# Designing a minibinder for the sigma factor SigY

The target is the RNA polymerase sigma factor SigY from Priestia.

Target sequence: MEQDDFILVQKALQGDDDAFSLLFQRYHSFLYKYLLKLTLDEDLCSELCQEAMMKCYVNLSSYKNEAKFSTWMISIASRLYMDYLRKQKREKSSLQRIKQALSHQLQWKAKYKGVEWSEMFSDFNELDSRFRIPVLLRHYYGYTYDEIAHMLNMRAGTVKSRVNKGVNILRKEWKE

Starting minibinder: SQEAWNEIAESLLQMMRKLAKREPRAGKRFVKIFGNNPEFRAALKNEGLEDEFEEIQEFAEELAELDELLDDFDDD

A model of the two together, with the target as the first chain:
């Protein structure tokens, strides 16, 4: 399947419309589900998914098969979310209380699809994004610290520190 | 599956509009790729979006032509 992805990418770059449509269909739901777990906000998730898919399309020639295609897409989506958060910090957000009200329904959806994850990290949606992104990549998706460092353009030591701190924050809140 | 195409049809139209404005050549190509996809065409019919897609096709074509004209001026 993933070796097939690189072939599809090459065909799409050569103008094979069916190859690109297959890649889009194959990975749209995957990217959406990742962003939903990350954002816990359906409206933001939908917007970021569109932006990520468009960026993947425009930059398709940049994929060099140095990692899985899904890993490359997650890297793009994660960086877009980090950019959004930096912009949001400069703007006061009155929508955060609305997001907290809606997150109860999204927690249920995330719990249903990842029951074990949701039960162990019930306060995950309140975790600062600095920790939430690397914790999700490490413990839900199983990426190594080195892989996450490359995906997020960070040092591996910083990734390890953020994962460890994020887990400790979750454990502390769970005991309370 | 056809249900998956139905669910994303409106989002794809939104992406086409955004791409046509930001990257006119890529947008025109993106519109052509999905316009030739039978599952997408069926999704447009199922969701009542065929007229909107036709407007987007015209929009993307016009923006790509304008972009080419403006590139000719900028080369001077």
């Amino acid at each position: 399947m993933e070796q097939d992805d690189f072939i599809l990418v090459q065909k799409a770059l050569q103008g094979d419309d069916d190859a690109f449509s297959l890649l889009f269909q194959r990975y749209h739901s995957f990217l959406y589900k990742y962003l939903l777990k990350l954002t816990l906000d359906e409206d933001l998730c939908s917007e970021l998914c569109q932006e990520a898919m468009m960026k993947c399309y425009v930059n398709l020639s940049s994929y060099k098969n140095e990692a899985k295609f899904s890993t490359w897409m997650i890297s793009i989506a994660s960086r877009l979310y980090m950019d959004y958060l930096r912009k949001q910090k400069r703007e006061k957000s009155s929508l955060q209380r609305i997001k907290q009200a809606l997150s109860h329904q999204l927690q249920w959806k995330a719990k249903y699809k990842g029951v074990e994850w949701s039960e162990m990290f019930s306060d995950f949606n309140e975790l600062d994004s600095r920790f939430r992104i690397p914790v999700l990549l490490r413990h839900y998706y199983g990426y190594t610290y080195d892989e996450i460092a490359h995906m997020l353009n960070m040092r591996a030591g910083t990734v390890k520190s953020r994962v460890n701190k994020g887990v400790n924050i979750l454990r502390k809140e769970w005991k309370e | 599956s056809q249900e998956a195409w139905n669910e994303i049809a409106e989002s794809l139209l939104q992406m086409m509009r955004k791409l046509a404005k930001r990257e006119p050549r890529a947008g025109k190509r993106f519109v052509k790729i999905f316009g030739n996809n039978p599952e997408f065409r069926a999704a447009l019919k199922n969701e009542g979006l065929e007229d909107e897609f036709e407007e987007i096709q015209e929009f993307a074509e016009e923006l790509a032509e304008l972009d080419e004209l403006l590139d000719d001026f900028d080369d001077d």

All structures and outcomes here are computed rather than measured, with the effect of each substitution inferred from a prediction of the complex.

1. The first candidate, R29Y, ranks far below the starting design, which serves as the parent. Arg29, in the binder's second helix, forms a salt bridge with the target's Asp17 and a hydrogen bond to the backbone of target Gly15. With tyrosine there, the model cannot place the binder reliably, so there are no new contacts to inspect. A rigid aromatic ring may be a poor substitute for a flexible polar side chain beside this acidic part of the target.

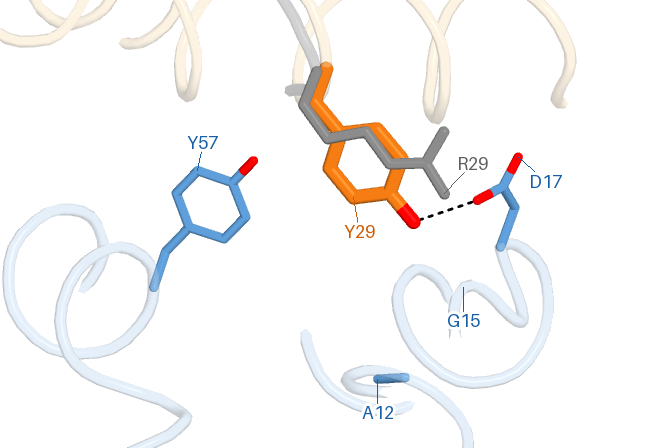
R29Y near target Gly15 and Asp17, with the old side chain in gray, the new one in orange and the target's residues in blue. Only one of the repeated predictions is pictured each time, with dashes for its possible hydrogen bonds; the text follows the consensus of the predictions, so the two can differ.

2. With F34W, the modelled interface deteriorates. Binder Phe34, also in helix 2, rests against the target's Phe20 and Phe24. Tryptophan keeps both partners and touches target Ser21 as well, but the backbone of binder Ala26 and Phe30 loses its hydrogen bonds to target Tyr57. One reading is that the larger ring fits only by nudging the helix out of position.

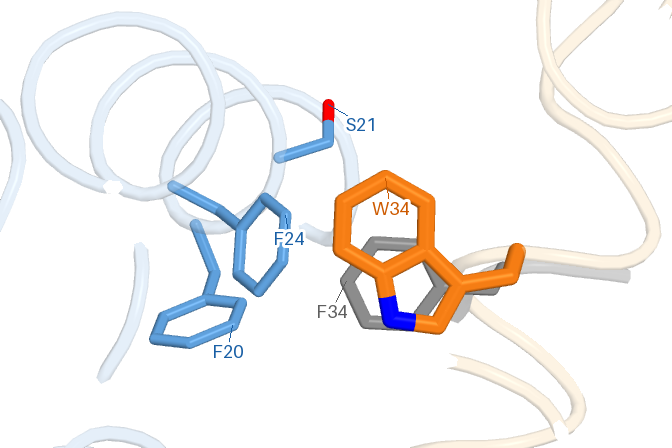
F34W alongside target Phe20, Ser21 and Phe24.

3. F34R, at the same position, is predicted to impair binding severely. The parent's contacts with target Phe20 and Phe24 give way to a complex too uncertain to interpret. Arginine probably trades a well-matched ring for a charge that is costly to bury against two nonpolar side chains.

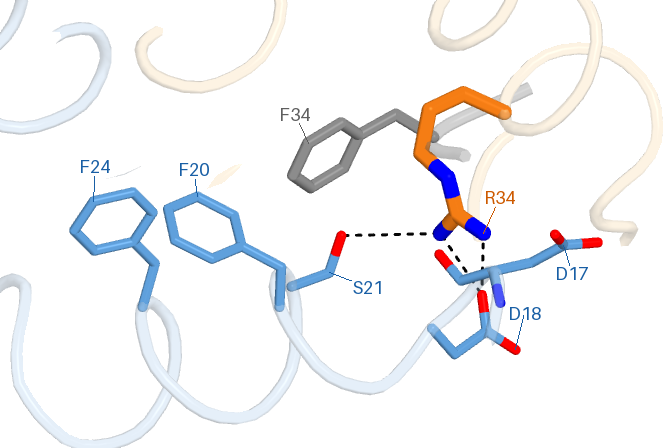
F34R with target Asp17, Asp18, Phe20, Ser21 and Phe24.

4. The M15K candidate ranks much lower than the parent. Met15, in the binder's first helix, lies against the target's Phe24, Gln50 and Met54, and the lysine version yields no dependable binding geometry. Lysine is also long and unbranched, and the target's Glu47 and Glu51 are nearby, but its charged tip likely suits this largely greasy site much less well than methionine's sulfur and methyl group.

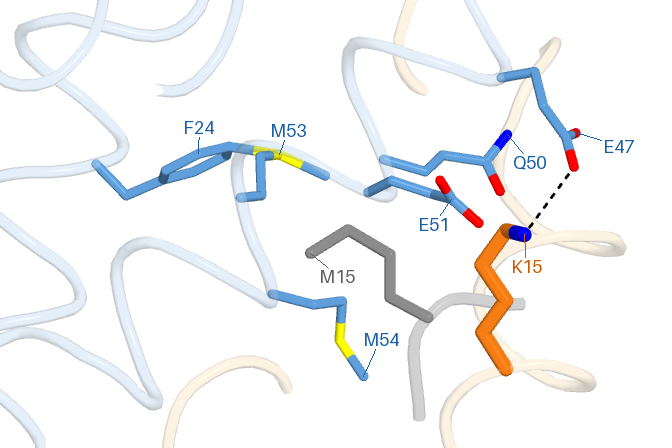
M15K among target Phe24, Glu47, Gln50, Glu51, Met53 and Met54.

5. L12P is predicted to be harmful. Binder Leu12 touches target Phe24 from helix 1, and proline still does, but the contacts around it shift. Binder Ser11 swaps its hydrogen bond from target Gln50 to His28, binder Trp5 reaches target Phe24, and the backbone bonds from binder Ala26 and Phe30 to target Tyr57 disappear. Proline cannot donate the backbone hydrogen bond a helix relies on, so local distortion is a plausible cause.

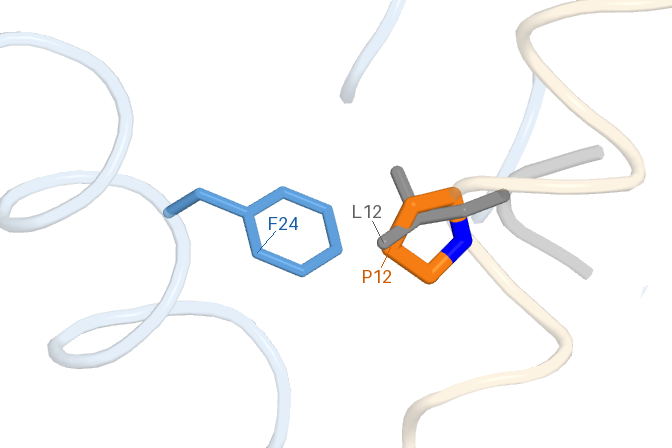
L12P next to target Phe24.

6. Under F34L, the modelled interface deteriorates sharply. No trustworthy arrangement emerges to replace the one in which binder Phe34 meets target Phe20 and Phe24. Since leucine is nonpolar too, greasiness alone appears insufficient here. The site seems to favor a flat aromatic ring, and phenylalanine's size over tryptophan's.

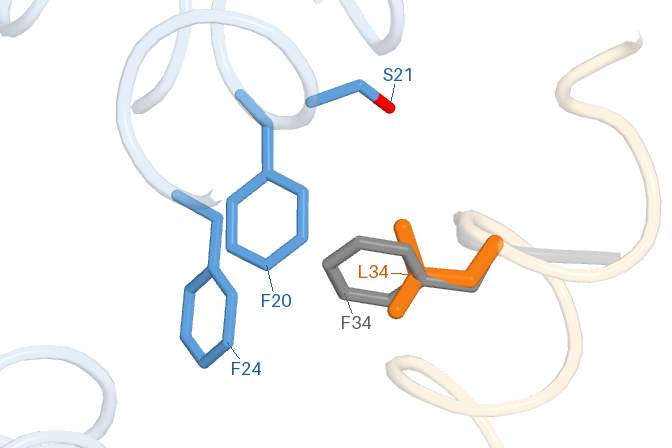
F34L facing target Phe20, Ser21 and Phe24.

7. M15L is predicted to be very harmful, although it is usually a conservative exchange. The model no longer settles on how the chains meet, so it cannot show what becomes of the contacts with target Phe24, Gln50 and Met54. Taken with the lysine result, this suggests that binder position 15 needs both nonpolar character and methionine's slender, flexible shape, which branched leucine lacks.

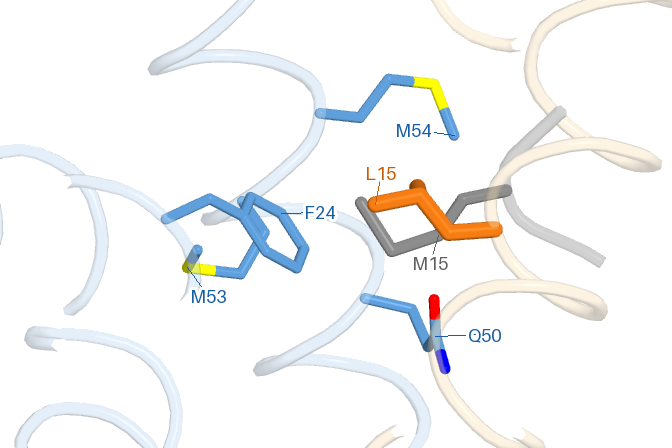
M15L with target Phe24, Gln50, Met53 and Met54.

8. D72E leaves the ranking essentially unchanged. The position is in the binder's fourth helix, where neither aspartate nor glutamate makes a lasting contact with the target. Lengthening a side chain away from the interface while keeping its charge would be expected to matter little. The parent keeps its aspartate.

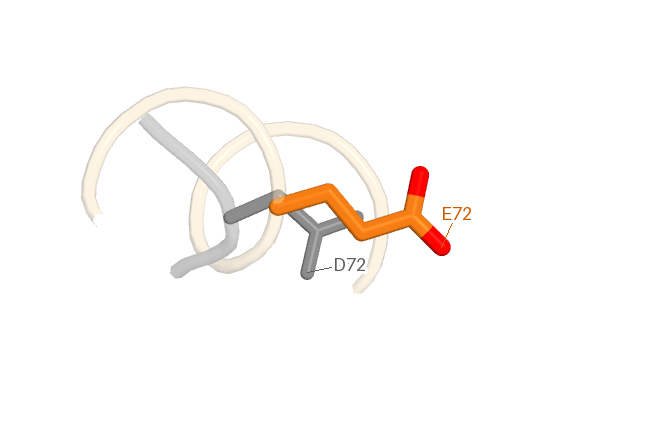
D72E, with no target residue close enough to be drawn.

9. The candidate carrying W5L ranks lower. Trp5, near the start of binder helix 1, leans on target Gln25, and leucine does the same. Farther off, binder Phe30 picks up target Phe24, while binder Arg29 loses its hydrogen bond to target Gly15 and binder Ile33 loses touch with target Tyr57. The broad tryptophan ring may help set the binder's angle on the target in a way that a smaller side chain cannot.

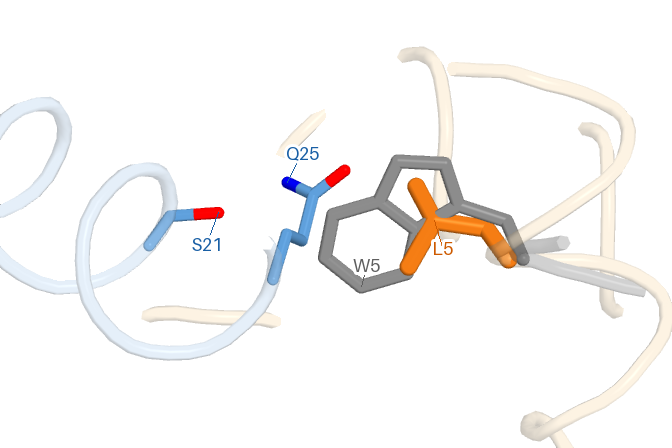
W5L near target Ser21 and Gln25.

10. S11N is predicted to impair binding. In the parent, Ser11 of binder helix 1 makes a hydrogen bond to target Gln50. Asparagine keeps that bond, presses against the glutamine and adds a hydrogen bond to target His28, so the contacts do not explain the decline. Asparagine is less comfortable in a helix and has more polar surface to strip of water, either of which could contribute.

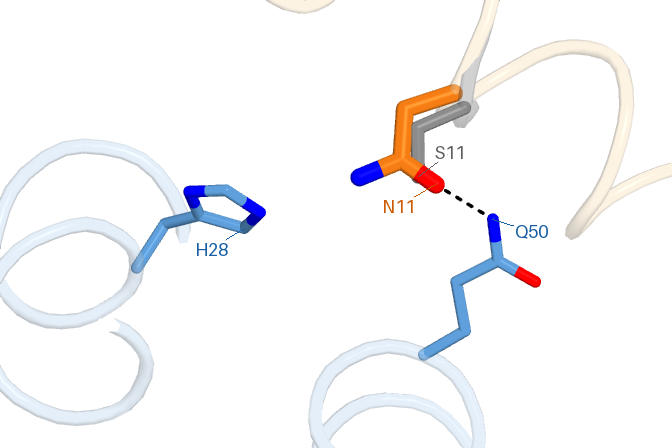
S11N beside target His28 and Gln50.

11. R29Q is predicted to be harmless, though no improvement, and is not kept. Glutamine replaces the salt bridge to target Asp17 with a hydrogen bond and gives up the bond to target Gly15. Binder Trp5 gains contact with target Phe24, and the backbone bonds from binder Ala26 and Phe30 to target Tyr57 are lost. Positive charge thus looks optional at position 29, provided the side chain is flexible and polar, as glutamine is and tyrosine's ring is not. The Tyr57 bonds also look dispensable, so their loss alone is unlikely to explain the results for F34W and L12P.

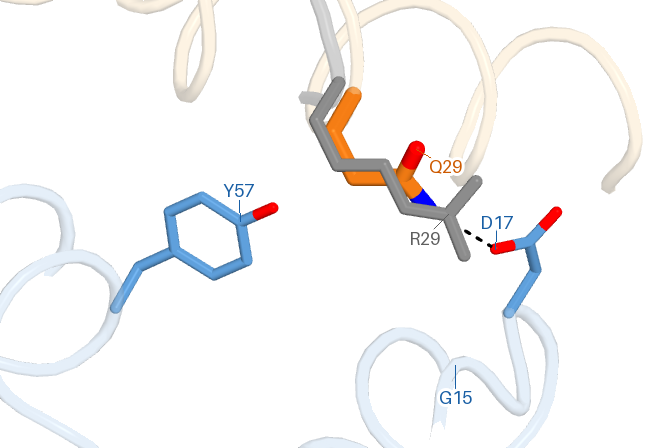
R29Q with target Gly15, Asp17 and Tyr57.

12. The modelled interface deteriorates with Q14Y. Gln14, in binder helix 1, forms a hydrogen bond with target Gln50, whereas tyrosine merely lies against it. One helical turn along, binder Lys18 loses both its salt bridge to target Glu47 and its own hydrogen bond to Gln50. The bulky ring probably disrupts a polar network that extends beyond the residue it replaces.

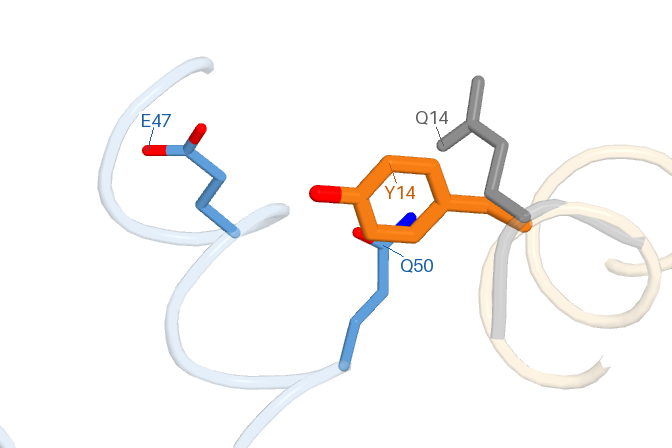
Q14Y near target Glu47 and Gln50.

13. I8V ranks higher than the parent. Valine, one carbon smaller than isoleucine, keeps this helix 1 position in contact with target Phe24 and His28. Binder Trp5 now reaches Phe24 too, while binder Leu19 and Ala26 part from target Tyr57 and binder Phe30 parts from target Phe20. These changes offer no clear explanation, although a smaller side chain may let the start of the helix settle more comfortably. The Val8 design becomes the parent.

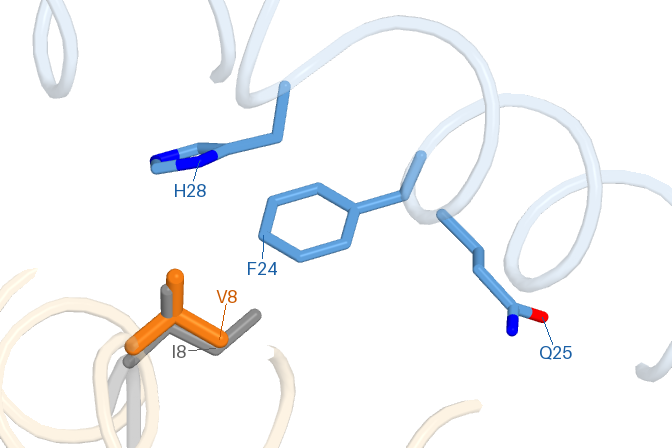
I8V alongside target Phe24, Gln25 and His28.

14. R29Q, now made on the Val8 parent, again ranks about level. In this parent, binder Arg29 lies against target Gly15, bonds to its backbone and pairs with target Asp17. Glutamine retains only a hydrogen bond to Asp17. The same result in a second background supports the idea that a neutral, flexible hydrogen-bonding side chain is enough. With nothing gained, Arg29 stays.

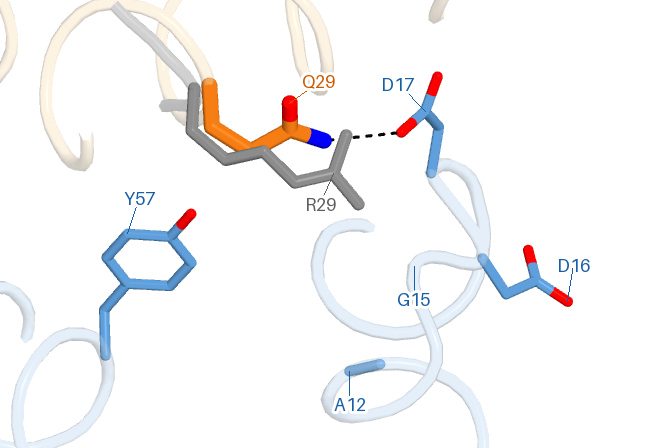
R29Q on the Val8 parent, near target Gly15, Asp16, Asp17 and Tyr57.

15. F34E is predicted to impair binding drastically. The parent's Phe34 nestles against target Phe20, Ser21 and Phe24, and with glutamate the model finds no convincing placement for the binder. The substitution removes the ring and brings a negative charge to a nonpolar patch close to target Asp17 and Asp18. Because arginine and leucine also fare very badly, losing the ring is the likeliest shared cause.

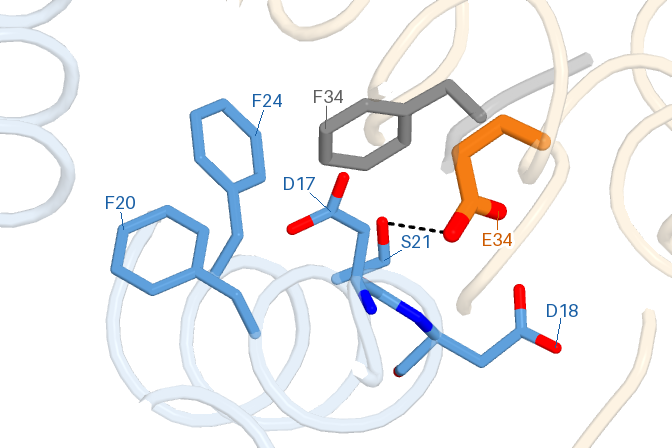
F34E with target Asp17, Asp18, Phe20, Ser21 and Phe24.

16. L12V makes no appreciable difference to the modelled interface. Valine touches target Phe24 just as leucine does, suggesting that binder position 12 is fairly relaxed about the size of its nonpolar side chain. That fits the inference that proline's difficulty lies in the backbone. The parent retains Leu12.

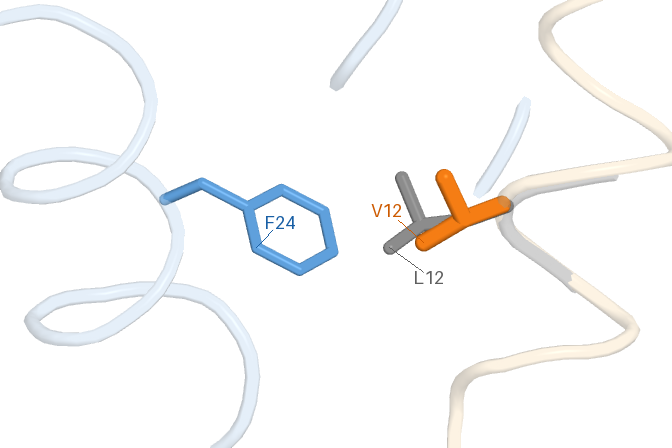
L12V next to target Phe24.

17. With A4F, the modelled interface improves. Ala4, near the beginning of binder helix 1, has no consistent contact with the target, whereas phenylalanine reaches target Phe24, Gln25 and His28. Binder Val8 gives up its contact with Phe24 in the process. The new ring probably covers surface that alanine is too short to use, extending the interface toward the end of the helix. This substitution is carried forward.

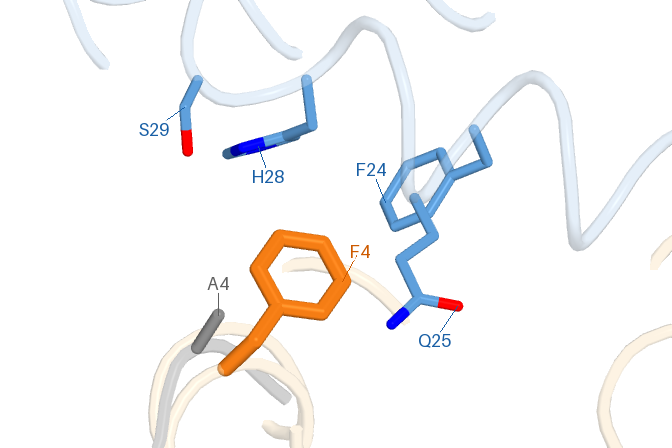
A4F among target Phe24, Gln25, His28 and Ser29.

The best design overall combines I8V and A4F. It ranks higher than the starting design, and its interface is predicted with confidence. A4F is tested only with Val8 present, so whether it would help on its own is unknown.

Final sequence: SQEFWNEVAESLLQMMRKLAKREPRAGKRFVKIFGNNPEFRAALKNEGLEDEFEEIQEFAEELAELDELLDDFDDD

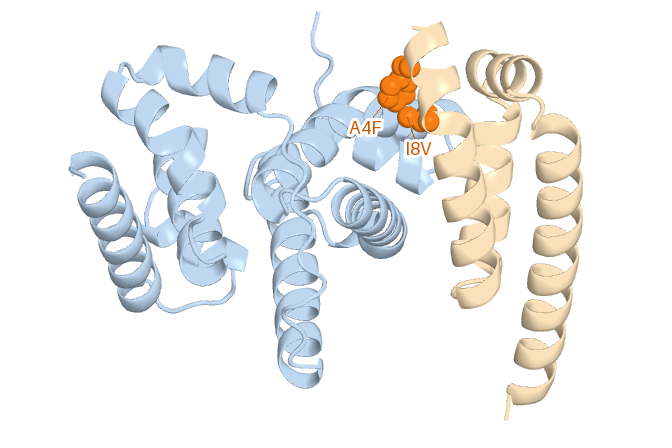
The final complex, with the target in pale blue, the binder in pale orange and the side chains that differ from the start as orange spheres.

The predictions favor a binder whose first two helices cover the nonpolar surface formed by the target's Phe20, Phe24, Met54 and Tyr57. The most demanding binder positions tested are 34 and 15. Position 34 favors phenylalanine against target Phe20 and Phe24, with tryptophan worse and leucine or a charged residue far worse. Position 15 favors methionine against target Phe24, Gln50 and Met54, tolerating neither lysine nor leucine. Binder Leu19 also touches Met54, and binder Phe30 and Ile33 cover Tyr57, though none of these three is varied.

Around the target's Phe24, Gln25 and His28, the predictions favor large aromatic side chains at binder positions 4 and 5, with a compact valine at 8. Either leucine or valine serves at 12, but proline is best avoided.

At the polar edges, the favored design keeps binder Ser11 and Gln14 bonded to target Gln50, with binder Lys18 pairing with target Glu47 and Glu51 and binder Arg22 with Glu51. Binder position 29 accepts arginine or glutamine facing target Asp17, which also forms a hydrogen bond with binder Asn36 in the final model. Along these edges, the predictions argue against tyrosine at 14 or 29 and against asparagine at 11, even though that asparagine adds a hydrogen bond.